Interviewer: The target is thioredoxin from Halarchaeum, possibly one domain of a longer protein. Its sequence is MAEREPDEIESLRAKRREDLIETAEAPSTPDDPVYVNSQSELEEAVGEYDVVLVDFYADWCGPCRMLEPVLESLATKTDAAVVKVDIEQNQPLATQYGVQGIPNVVVFANGEPVERVVGVRDEDYYANLVSEAGR
The starting binder, a nanobody and our first template, is QVQLVESGGGLVQSGDSLRLSCTASGRTSSINEMGWYRQAPGKRRELVADINKAGVTAYADSVKGRFTISRDNTKDTVYLQMNSLKPEDTAVYYCNAFIESELAAYWGKGTQVTVSS

The two are predicted to dock like this:
């Protein structure tokens, strides 16, 4: 009876421990991801900060769990706010933003969506998008 | 990117059969697994059936013996034959594709299956 989850879990735990040891400078935005559960909450979050990374995810999505430590690191190391949207609880929002694959990160600049990333990328990839959006 | 289009849902009576189809388009050669999830009102989405490139299948316990997943790689299509349907099978059924090289899972818009008693 093969399970695909144990190796992935161990990999995620090792990376999370490494991230915690590499304490980052505290930015002016939230240090931790913010979870929203409605359109009004999402609109408030993307309007409050200059750059917002909105992560559309689901608990049953293994790659989404792999992306968590990357986004946590970005929240502390960059000026972006990180917002998470559970697509099971927010299906109309997922539809509104054309989410057909997860993880799905939409980059907002000054309340407007400017970039989209489907799948998992390295931290530097997202950091570059944040820098571009902040210009 | 991969796009998935489901079809075959509908309203049926307990004991009836339905066959769902899902066709993938886009970069379909990269798809490692295809399958079906379902979501009943007020419940979380759950796996129904999955099939990988080698033809290895997995089924939720609640559907074993009644549902059969199959895959036609030449048409990038996955099928779900649903026999002996029960009211508890009522849900929106979502086709799913997983691309390991992207570490991404894709879903279609879903197709409604309603089983009346």
């Amino acid at each position: 009876m093969a399970e695909r989850e144990p190796d992935e879990i161990e990999s995620l735990r090792a990376k999370r421990r490494e991230d915690l040891i590499e304490t980052a400078e505290a930015p002016s935005t939230p240090d931790d991801p913010v979870y929203v559960n409605s359109q009004s909450e999402l609109e408030e979050a993307v309007g409050e900060y200059d750059v917002v990374l909105v992560d559309f995810y689901a608990d049953w999505c293994g790659p989404c769990r792999m992306l968590e430590p990357v986004l946590e690191s970005l929240a502390t190391k960059t000026d972006a706010a990180v917002v998470k949207v559970d697509i099971e609880q927010n299906q109309p929002l997922a539809t509104q933003y054309g989410v057909q694959g997860i993880p799905n990160v939409v980059v907002f600049a000054n309340g407007e969506p400017v970039e989209r990333v489907v799948g998992v990328r390295d931290e530097d990839y997202y950091a570059n998008l944040v820098s571009e959006a902040g210009r | 990117q991969v796009q998935l289009v489901e079809s075959g849902g509908g309203l049926v009576q307990s004991g009836d059969s339905l066959r769902l189809s899902c066709t993938a388009s886009g970069r379909t050669s990269s798809i490692n697994e295809m399958g079906w999830y379902r979501q009943a009102p007020g419940k979380r989405r759950e796996l129904v059936a999955d099939i990988n490139k080698a033809g290895v299948t997995a089924y939720a316990d609640s559907v074993k013996g009644r549902f059969t997943i199959s895959r036609d790689n030449t048409k990038d299509t996955v099928y779900l034959q649903m026999n002996s349907l029960k009211p508890e099978d009522t849900a929106v059924y979502y086709c799913n594709a997983f691309i390991e090289s992207e570490l991404a899972a894709y879903w279609g818009k879903g197709t409604q299956v309603t089983v009346s008693s």
Residues are numbered sequentially along each chain. Every structure and every verdict on binding here comes from computation, not from the bench. Could I trouble you to assess whether E102T turns this binder into a better or a worse one?

Designer: A worse binder, by prediction, so the starting design remains the template. E102 sits in the binder's CDR3, where its backbone hydrogen-bonds with the backbone of the target's V120. With T102 the model no longer places this residue confidently against the target. The contacts don't say why, since threonine has the same backbone to offer.

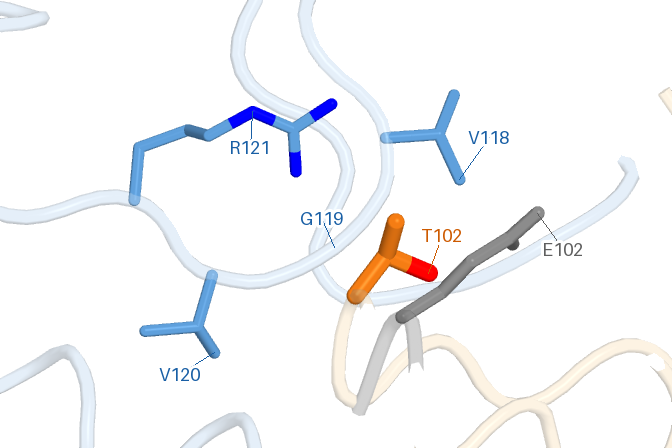
Close-up of E102T, with the old side chain in gray, the new one in orange and target residues V118, G119, V120 and R121 in blue. In every panel, a dashed line is a polar contact in that particular model; some don't hold up in repeat predictions, and the text doesn't count them.

Interviewer: Choose one label for Y106T: beneficial, detrimental or neutral.

Designer: Neutral: predicted binding is about the same, and the template doesn't change. Y106, also in CDR3, lies against the target's G101 and V118. T106 gives up that packing, but its side chain hydrogen-bonds to the backbone of the target's Q100. Elsewhere, the binder's L103 gains a backbone-to-backbone bond with V120, while W107 loses one with Q100. My inference is that the small, polar threonine trades packing for hydrogen bonding at little net cost.

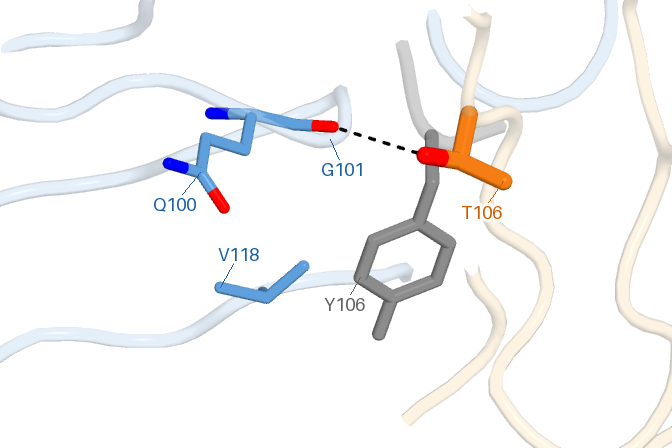
Close-up of Y106T, with target residues Q100, G101 and V118.

Interviewer: Label the E102K variant as gain, loss or neutral with respect to binding.

Designer: Loss, according to the predictions, and the template stays put. This is the CDR3 position whose backbone pairs with the target's V120, and K102 has no reliable placement there. Lysine reverses glutamate's charge and threonine removes it. Both swaps are predicted to weaken binding, so the negative charge may matter, although the template's contacts show no partner for it.

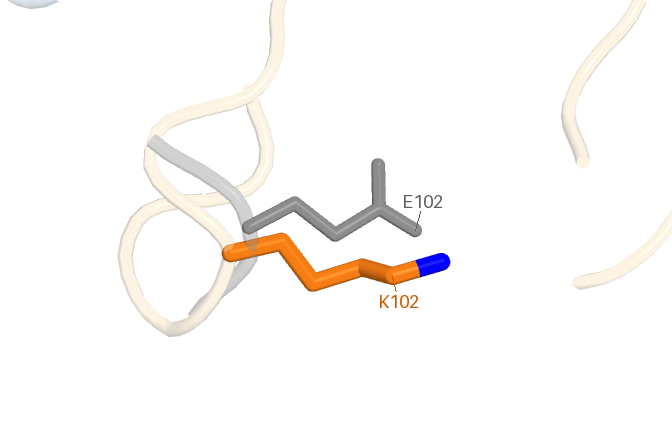
Close-up of E102K laid onto the earlier design's pose, with no target residue close enough to be drawn.

Interviewer: Tell me if D50S compromises binding.

Designer: It doesn't; predicted binding improves, and S50 is carried forward in the template. D50 is in CDR2, and neither the aspartate nor the serine that replaces it holds a steady contact with the target. The swap exchanges a charged side chain for a small, neutral one, but the contacts don't explain the gain.

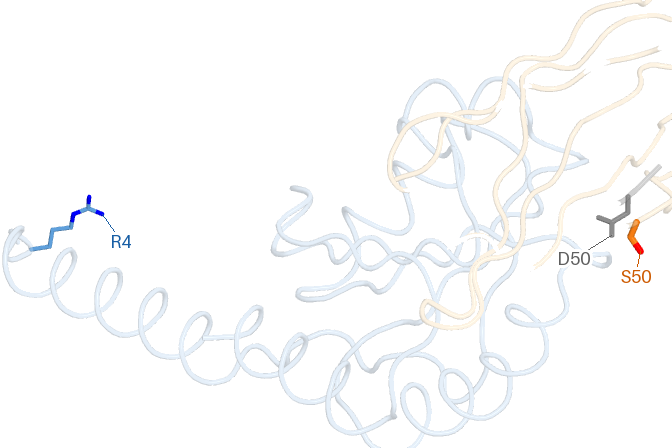
Close-up of D50S, with target residue R4.

Interviewer: I only have budget for variants that improve binding. Does F98Y qualify?

Designer: It doesn't; predicted binding is flat, so the template keeps F98. This CDR3 phenylalanine rests on the target's P63, and Y98 rests on the same proline. Tyrosine is still a flat aromatic ring with a hydroxyl added, which probably explains why so little changes.

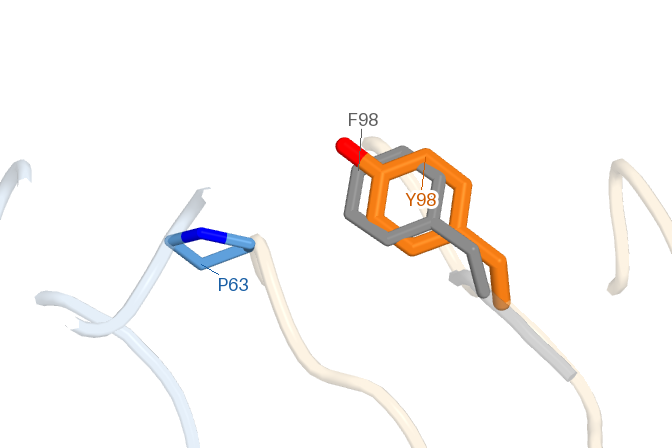
Close-up of F98Y, with target residue P63.

Interviewer: Say whether A104T hurts or helps the binder's binding to the target.

Designer: Hurts, and by a wide margin in the predictions. The template keeps A104. That alanine, in the middle of CDR3, makes only light contact with the target's P63, I102, P103, V118 and G119. T104 has no dependable position among them. With so many target residues around one small side chain, I suspect there is little room for a larger one.

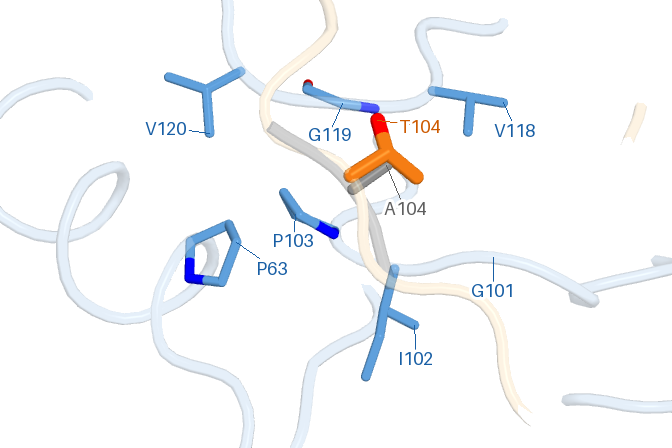
Close-up of A104T, with target residues P63, G101, I102, P103, V118, G119 and V120.

Interviewer: Could I trouble you to assess whether A104L makes a better or a worse binder?

Designer: A much worse one, as modelled, and the template is unchanged. A104 only grazes its five target neighbors, and L104, like T104, can't be placed with confidence. Leucine is greasy where threonine is polar, yet both fail badly in the predictions. What they share is bulk, so size looks like the likelier problem.

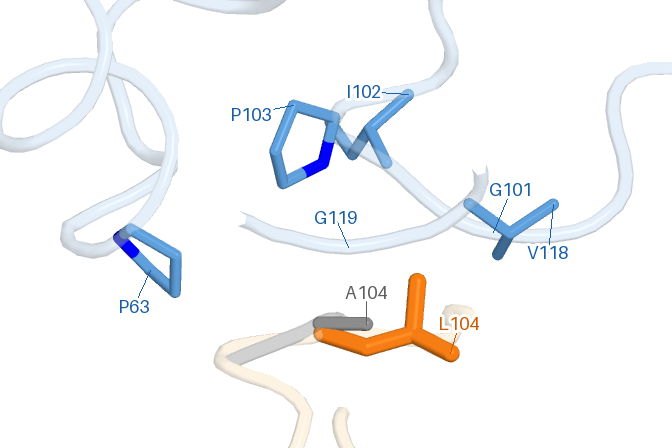
Close-up of A104L, with target residues P63, G101, I102, P103, V118 and G119.

Interviewer: Choose one label for A105Y: beneficial, detrimental or neutral.

Designer: Beneficial, by prediction, and Y105 joins S50 in the template. In CDR3, A105 bonds backbone to backbone with the target's I102, but its side chain adds no packing of note. Y105 keeps that bond and also lies against W60, C61 and P63 of the target. The likely reason is that a large aromatic ring covers a surface alanine is too small to reach.

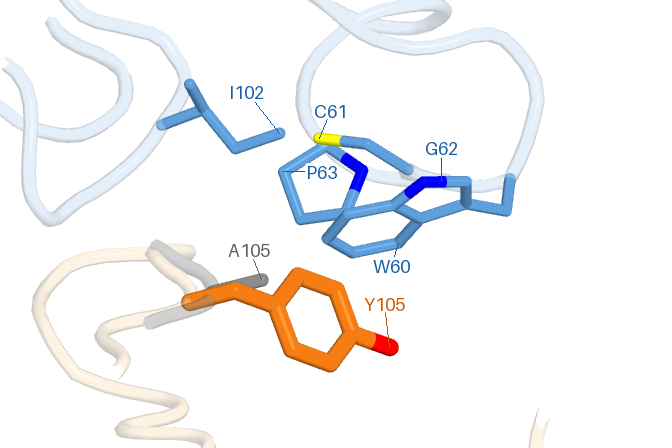
Close-up of A105Y, with target residues W60, C61, G62, P63 and I102.

Interviewer: Label the Y106V variant as gain, loss or neutral with respect to binding.

Designer: Gain, in the predictions, so the template now carries S50, Y105 and V106. Y106 packs on the target's G101 and V118; V106 keeps only G101. The additions come from its neighbors: the binder's E102 forms a salt bridge with the target's R121, and W107 gains a backbone hydrogen bond to Q100. One bond is lost, from the backbone of the binder's R45 to the target's E88. A compact, nonpolar side chain seems to suit this spot, perhaps because it lets the rest of the loop settle.

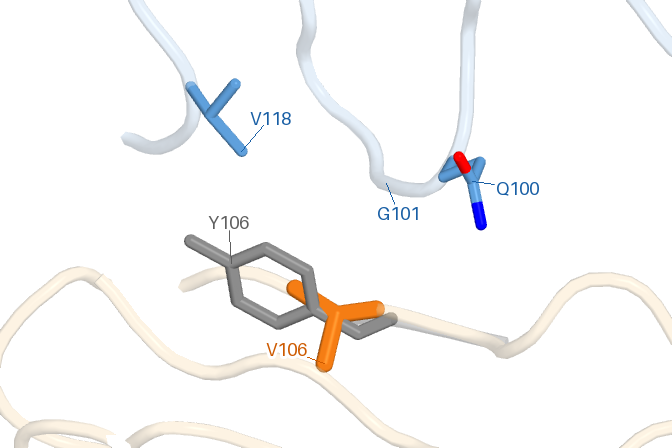
Close-up of Y106V, with target residues Q100, G101 and V118.

Interviewer: Tell me if F98Y compromises binding on this newer template.

Designer: No, predicted binding is intact, but it isn't improved either, so F98 stays. Both rings lie on the target's P63, just as they did on the earlier template. The aromatic face appears to be what counts, and the extra hydroxyl finds no listed partner.

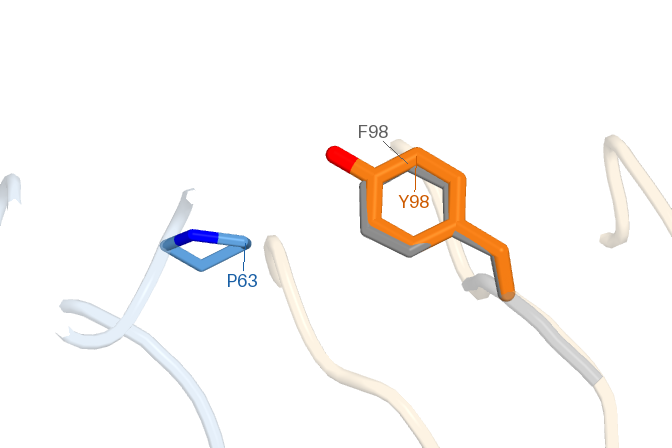
Close-up of F98Y on the newer template, with target residue P63.

Interviewer: I only have budget for variants that improve binding. Does Y105K qualify?

Designer: It doesn't; predicted binding drops sharply, and the template keeps Y105. The tyrosine lies over the target's W60, C61 and P63 and shares a backbone-to-backbone bond with I102. K105 has no trustworthy placement there. Lysine is long enough to reach out, but it is charged and has no ring, which probably makes it a poor match for this surface.

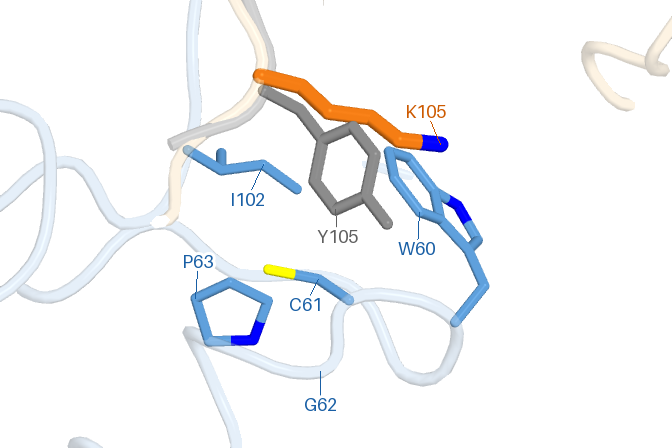
Close-up of Y105K laid onto the earlier design's pose, with target residues W60, C61, G62, P63 and I102.

Interviewer: Say whether L103F hurts or helps the binder's binding to the target.

Designer: Hurts, by prediction, and L103 stays in the template. This CDR3 leucine packs against three target residues: P63, M66 and V120. F103 holds on to P63 and V120 but loses M66. Phenylalanine is just as greasy, so its larger, rigid ring may simply fit this patch less well.

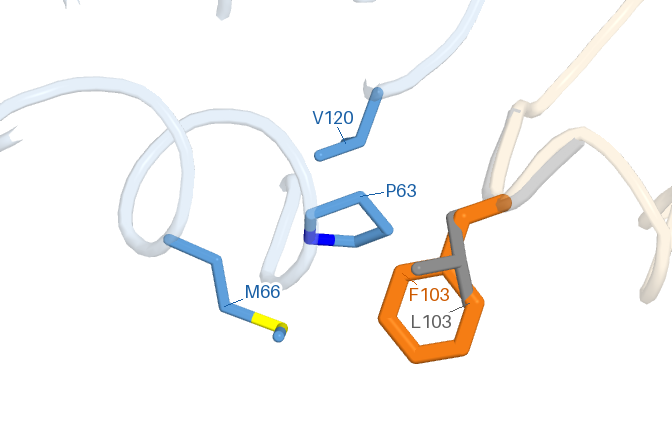
Close-up of L103F, with target residues P63, M66 and V120.

Interviewer: Could I trouble you to assess whether Y105Q gives a better or a worse binder?

Designer: A far worse one, as computed, so the template still has Y105. Q105 can't be placed confidently where the tyrosine covers the target's W60, C61 and P63. Glutamine is uncharged, so charge alone can't account for what happens at this position. Like lysine, it is polar and lacks an aromatic ring, and that is the more likely fault.

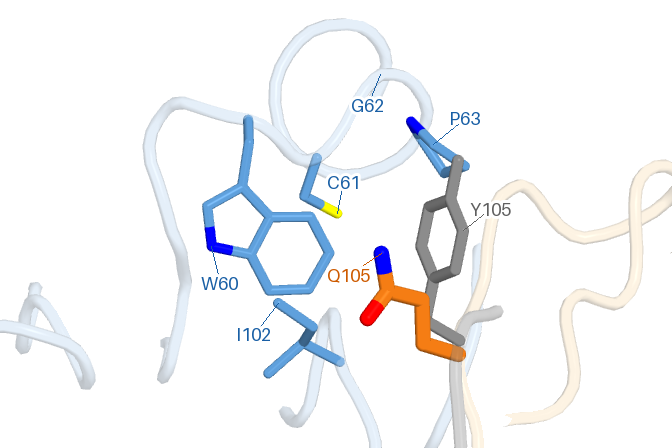
Close-up of Y105Q laid onto the earlier design's pose, with target residues W60, C61, G62, P63 and I102.

Interviewer: Choose one label for E102S: beneficial, detrimental or neutral.

Designer: Detrimental, and strongly so in the predictions; E102 stays. In this template E102 makes two contacts: the backbone pairing with the target's V120 and a salt bridge with R121. S102 keeps the first and loses the second, as an uncharged side chain must. Two neighbors also suffer: the binder's A104 no longer packs on V118, and W107 loses its backbone bond to Q100. Losing the charge opposite R121 is a plausible cause.

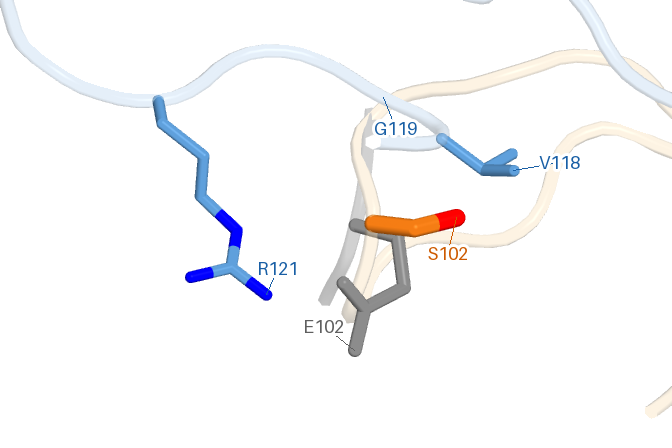
Close-up of E102S, with target residues V118, G119 and R121.

Interviewer: Label the V106L variant as gain, loss or neutral with respect to binding.

Designer: Neutral, by prediction, and the template keeps V106. The valine packs on the target's G101, whereas L106 touches Q100, G101 and V118 only lightly. Leucine is slightly larger but just as nonpolar, which may be why the swap is tolerated without being an advance.

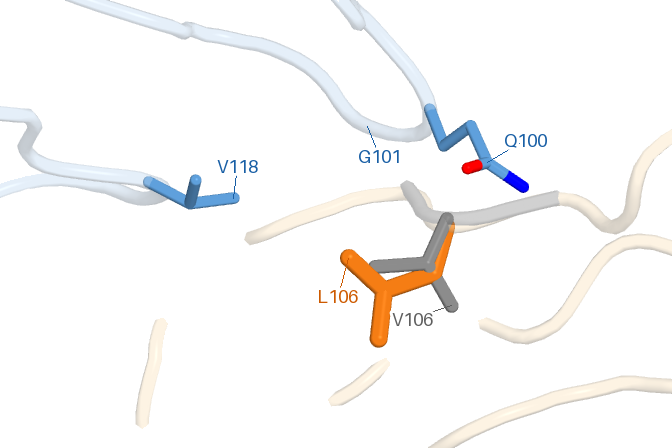
Close-up of V106L, with target residues Q100, G101 and V118.

Interviewer: Tell me if L103E compromises binding.

Designer: Yes, predicted binding is badly compromised, and L103 remains. The leucine sits against the target's P63, M66 and V120, and E103 has no confident position there. A negative charge facing a proline, a methionine and a valine has nothing obvious to pair with, so a severe loss is unsurprising.

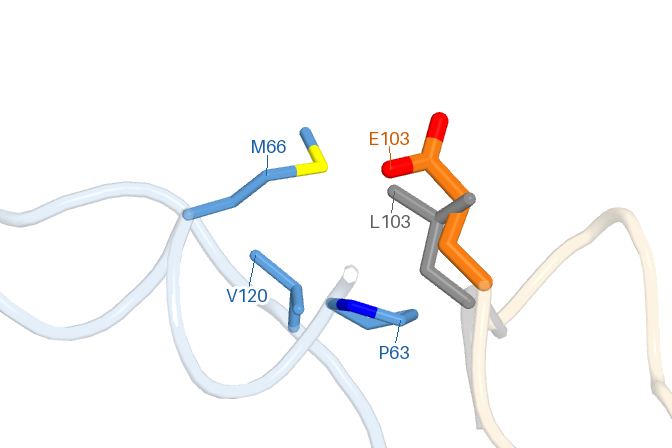
Close-up of L103E laid onto the earlier design's pose, with target residues P63, M66 and V120.

Interviewer: I only have budget for variants that improve binding. Does V106Q qualify?

Designer: It doesn't; predicted binding falls steeply, and V106 stays. The valine's packing on the target's G101 is not replaced by anything dependable, because Q106 has no confident placement. Glutamine is both longer and more polar than valine, and that combination seems to suit this position poorly.

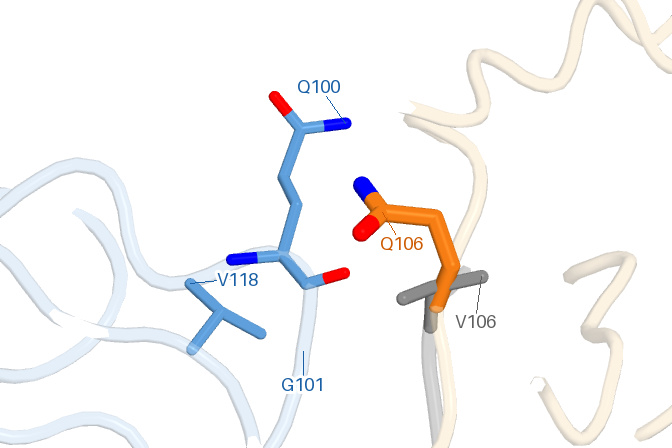
Close-up of V106Q laid onto the earlier design's pose, with target residues Q100, G101 and V118.

Interviewer: Where does that leave the template?

Designer: The best design overall is the starting nanobody with D50S/A105Y/Y106V. It is predicted to bind far better than the start, though its modelled interface earns only moderate confidence. Its sequence is QVQLVESGGGLVQSGDSLRLSCTASGRTSSINEMGWYRQAPGKRRELVASINKAGVTAYADSVKGRFTISRDNTKDTVYLQMNSLKPEDTAVYYCNAFIESELAYVWGKGTQVTVSS

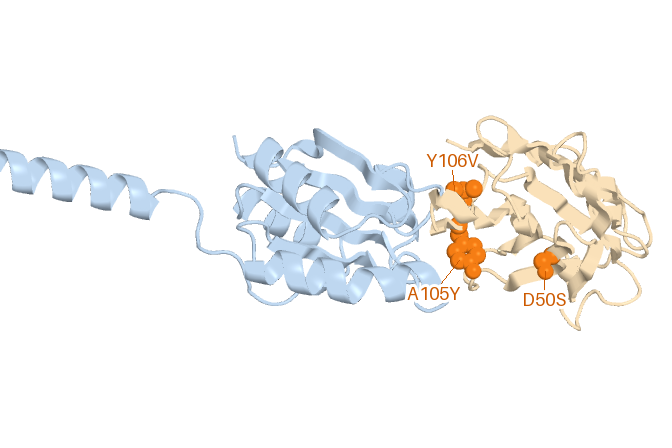
The whole final complex, with the target in pale blue, the binder in pale orange and the side chains that differ from the start as orange spheres.

Interviewer: So what does this target want from a binder?

Designer: The predictions favor a mostly nonpolar CDR3 with one well-placed negative charge. Position 105 wants an aromatic ring over the target's W60, C61 and P63; tyrosine improves on alanine there, while lysine and glutamine fail badly. Position 103 wants leucine against P63, M66 and V120. Phenylalanine is a poorer fit, and a negative charge is much worse.

Position 104 should stay small, since both larger side chains tried there are heavily penalized. At 106, compact and nonpolar looks best: valine beats tyrosine, leucine matches valine, and glutamine should be avoided. Threonine only equals tyrosine, and that was on the original template. At 98, phenylalanine and tyrosine are interchangeable on P63.

Position 102 should remain glutamate. Threonine, lysine and serine are all predicted to be worse, and the salt bridge with R121 offers a likely reason, though it appears only in the later template. Serine at 50 helps for reasons the contacts don't reveal.

Two framework residues also contribute to the final modelled interface: Q39 hydrogen-bonds to the target's Q91, and W107 packs along I87 and the stretch from V99 to I102. Neither was varied, so the safest advice is to leave them alone.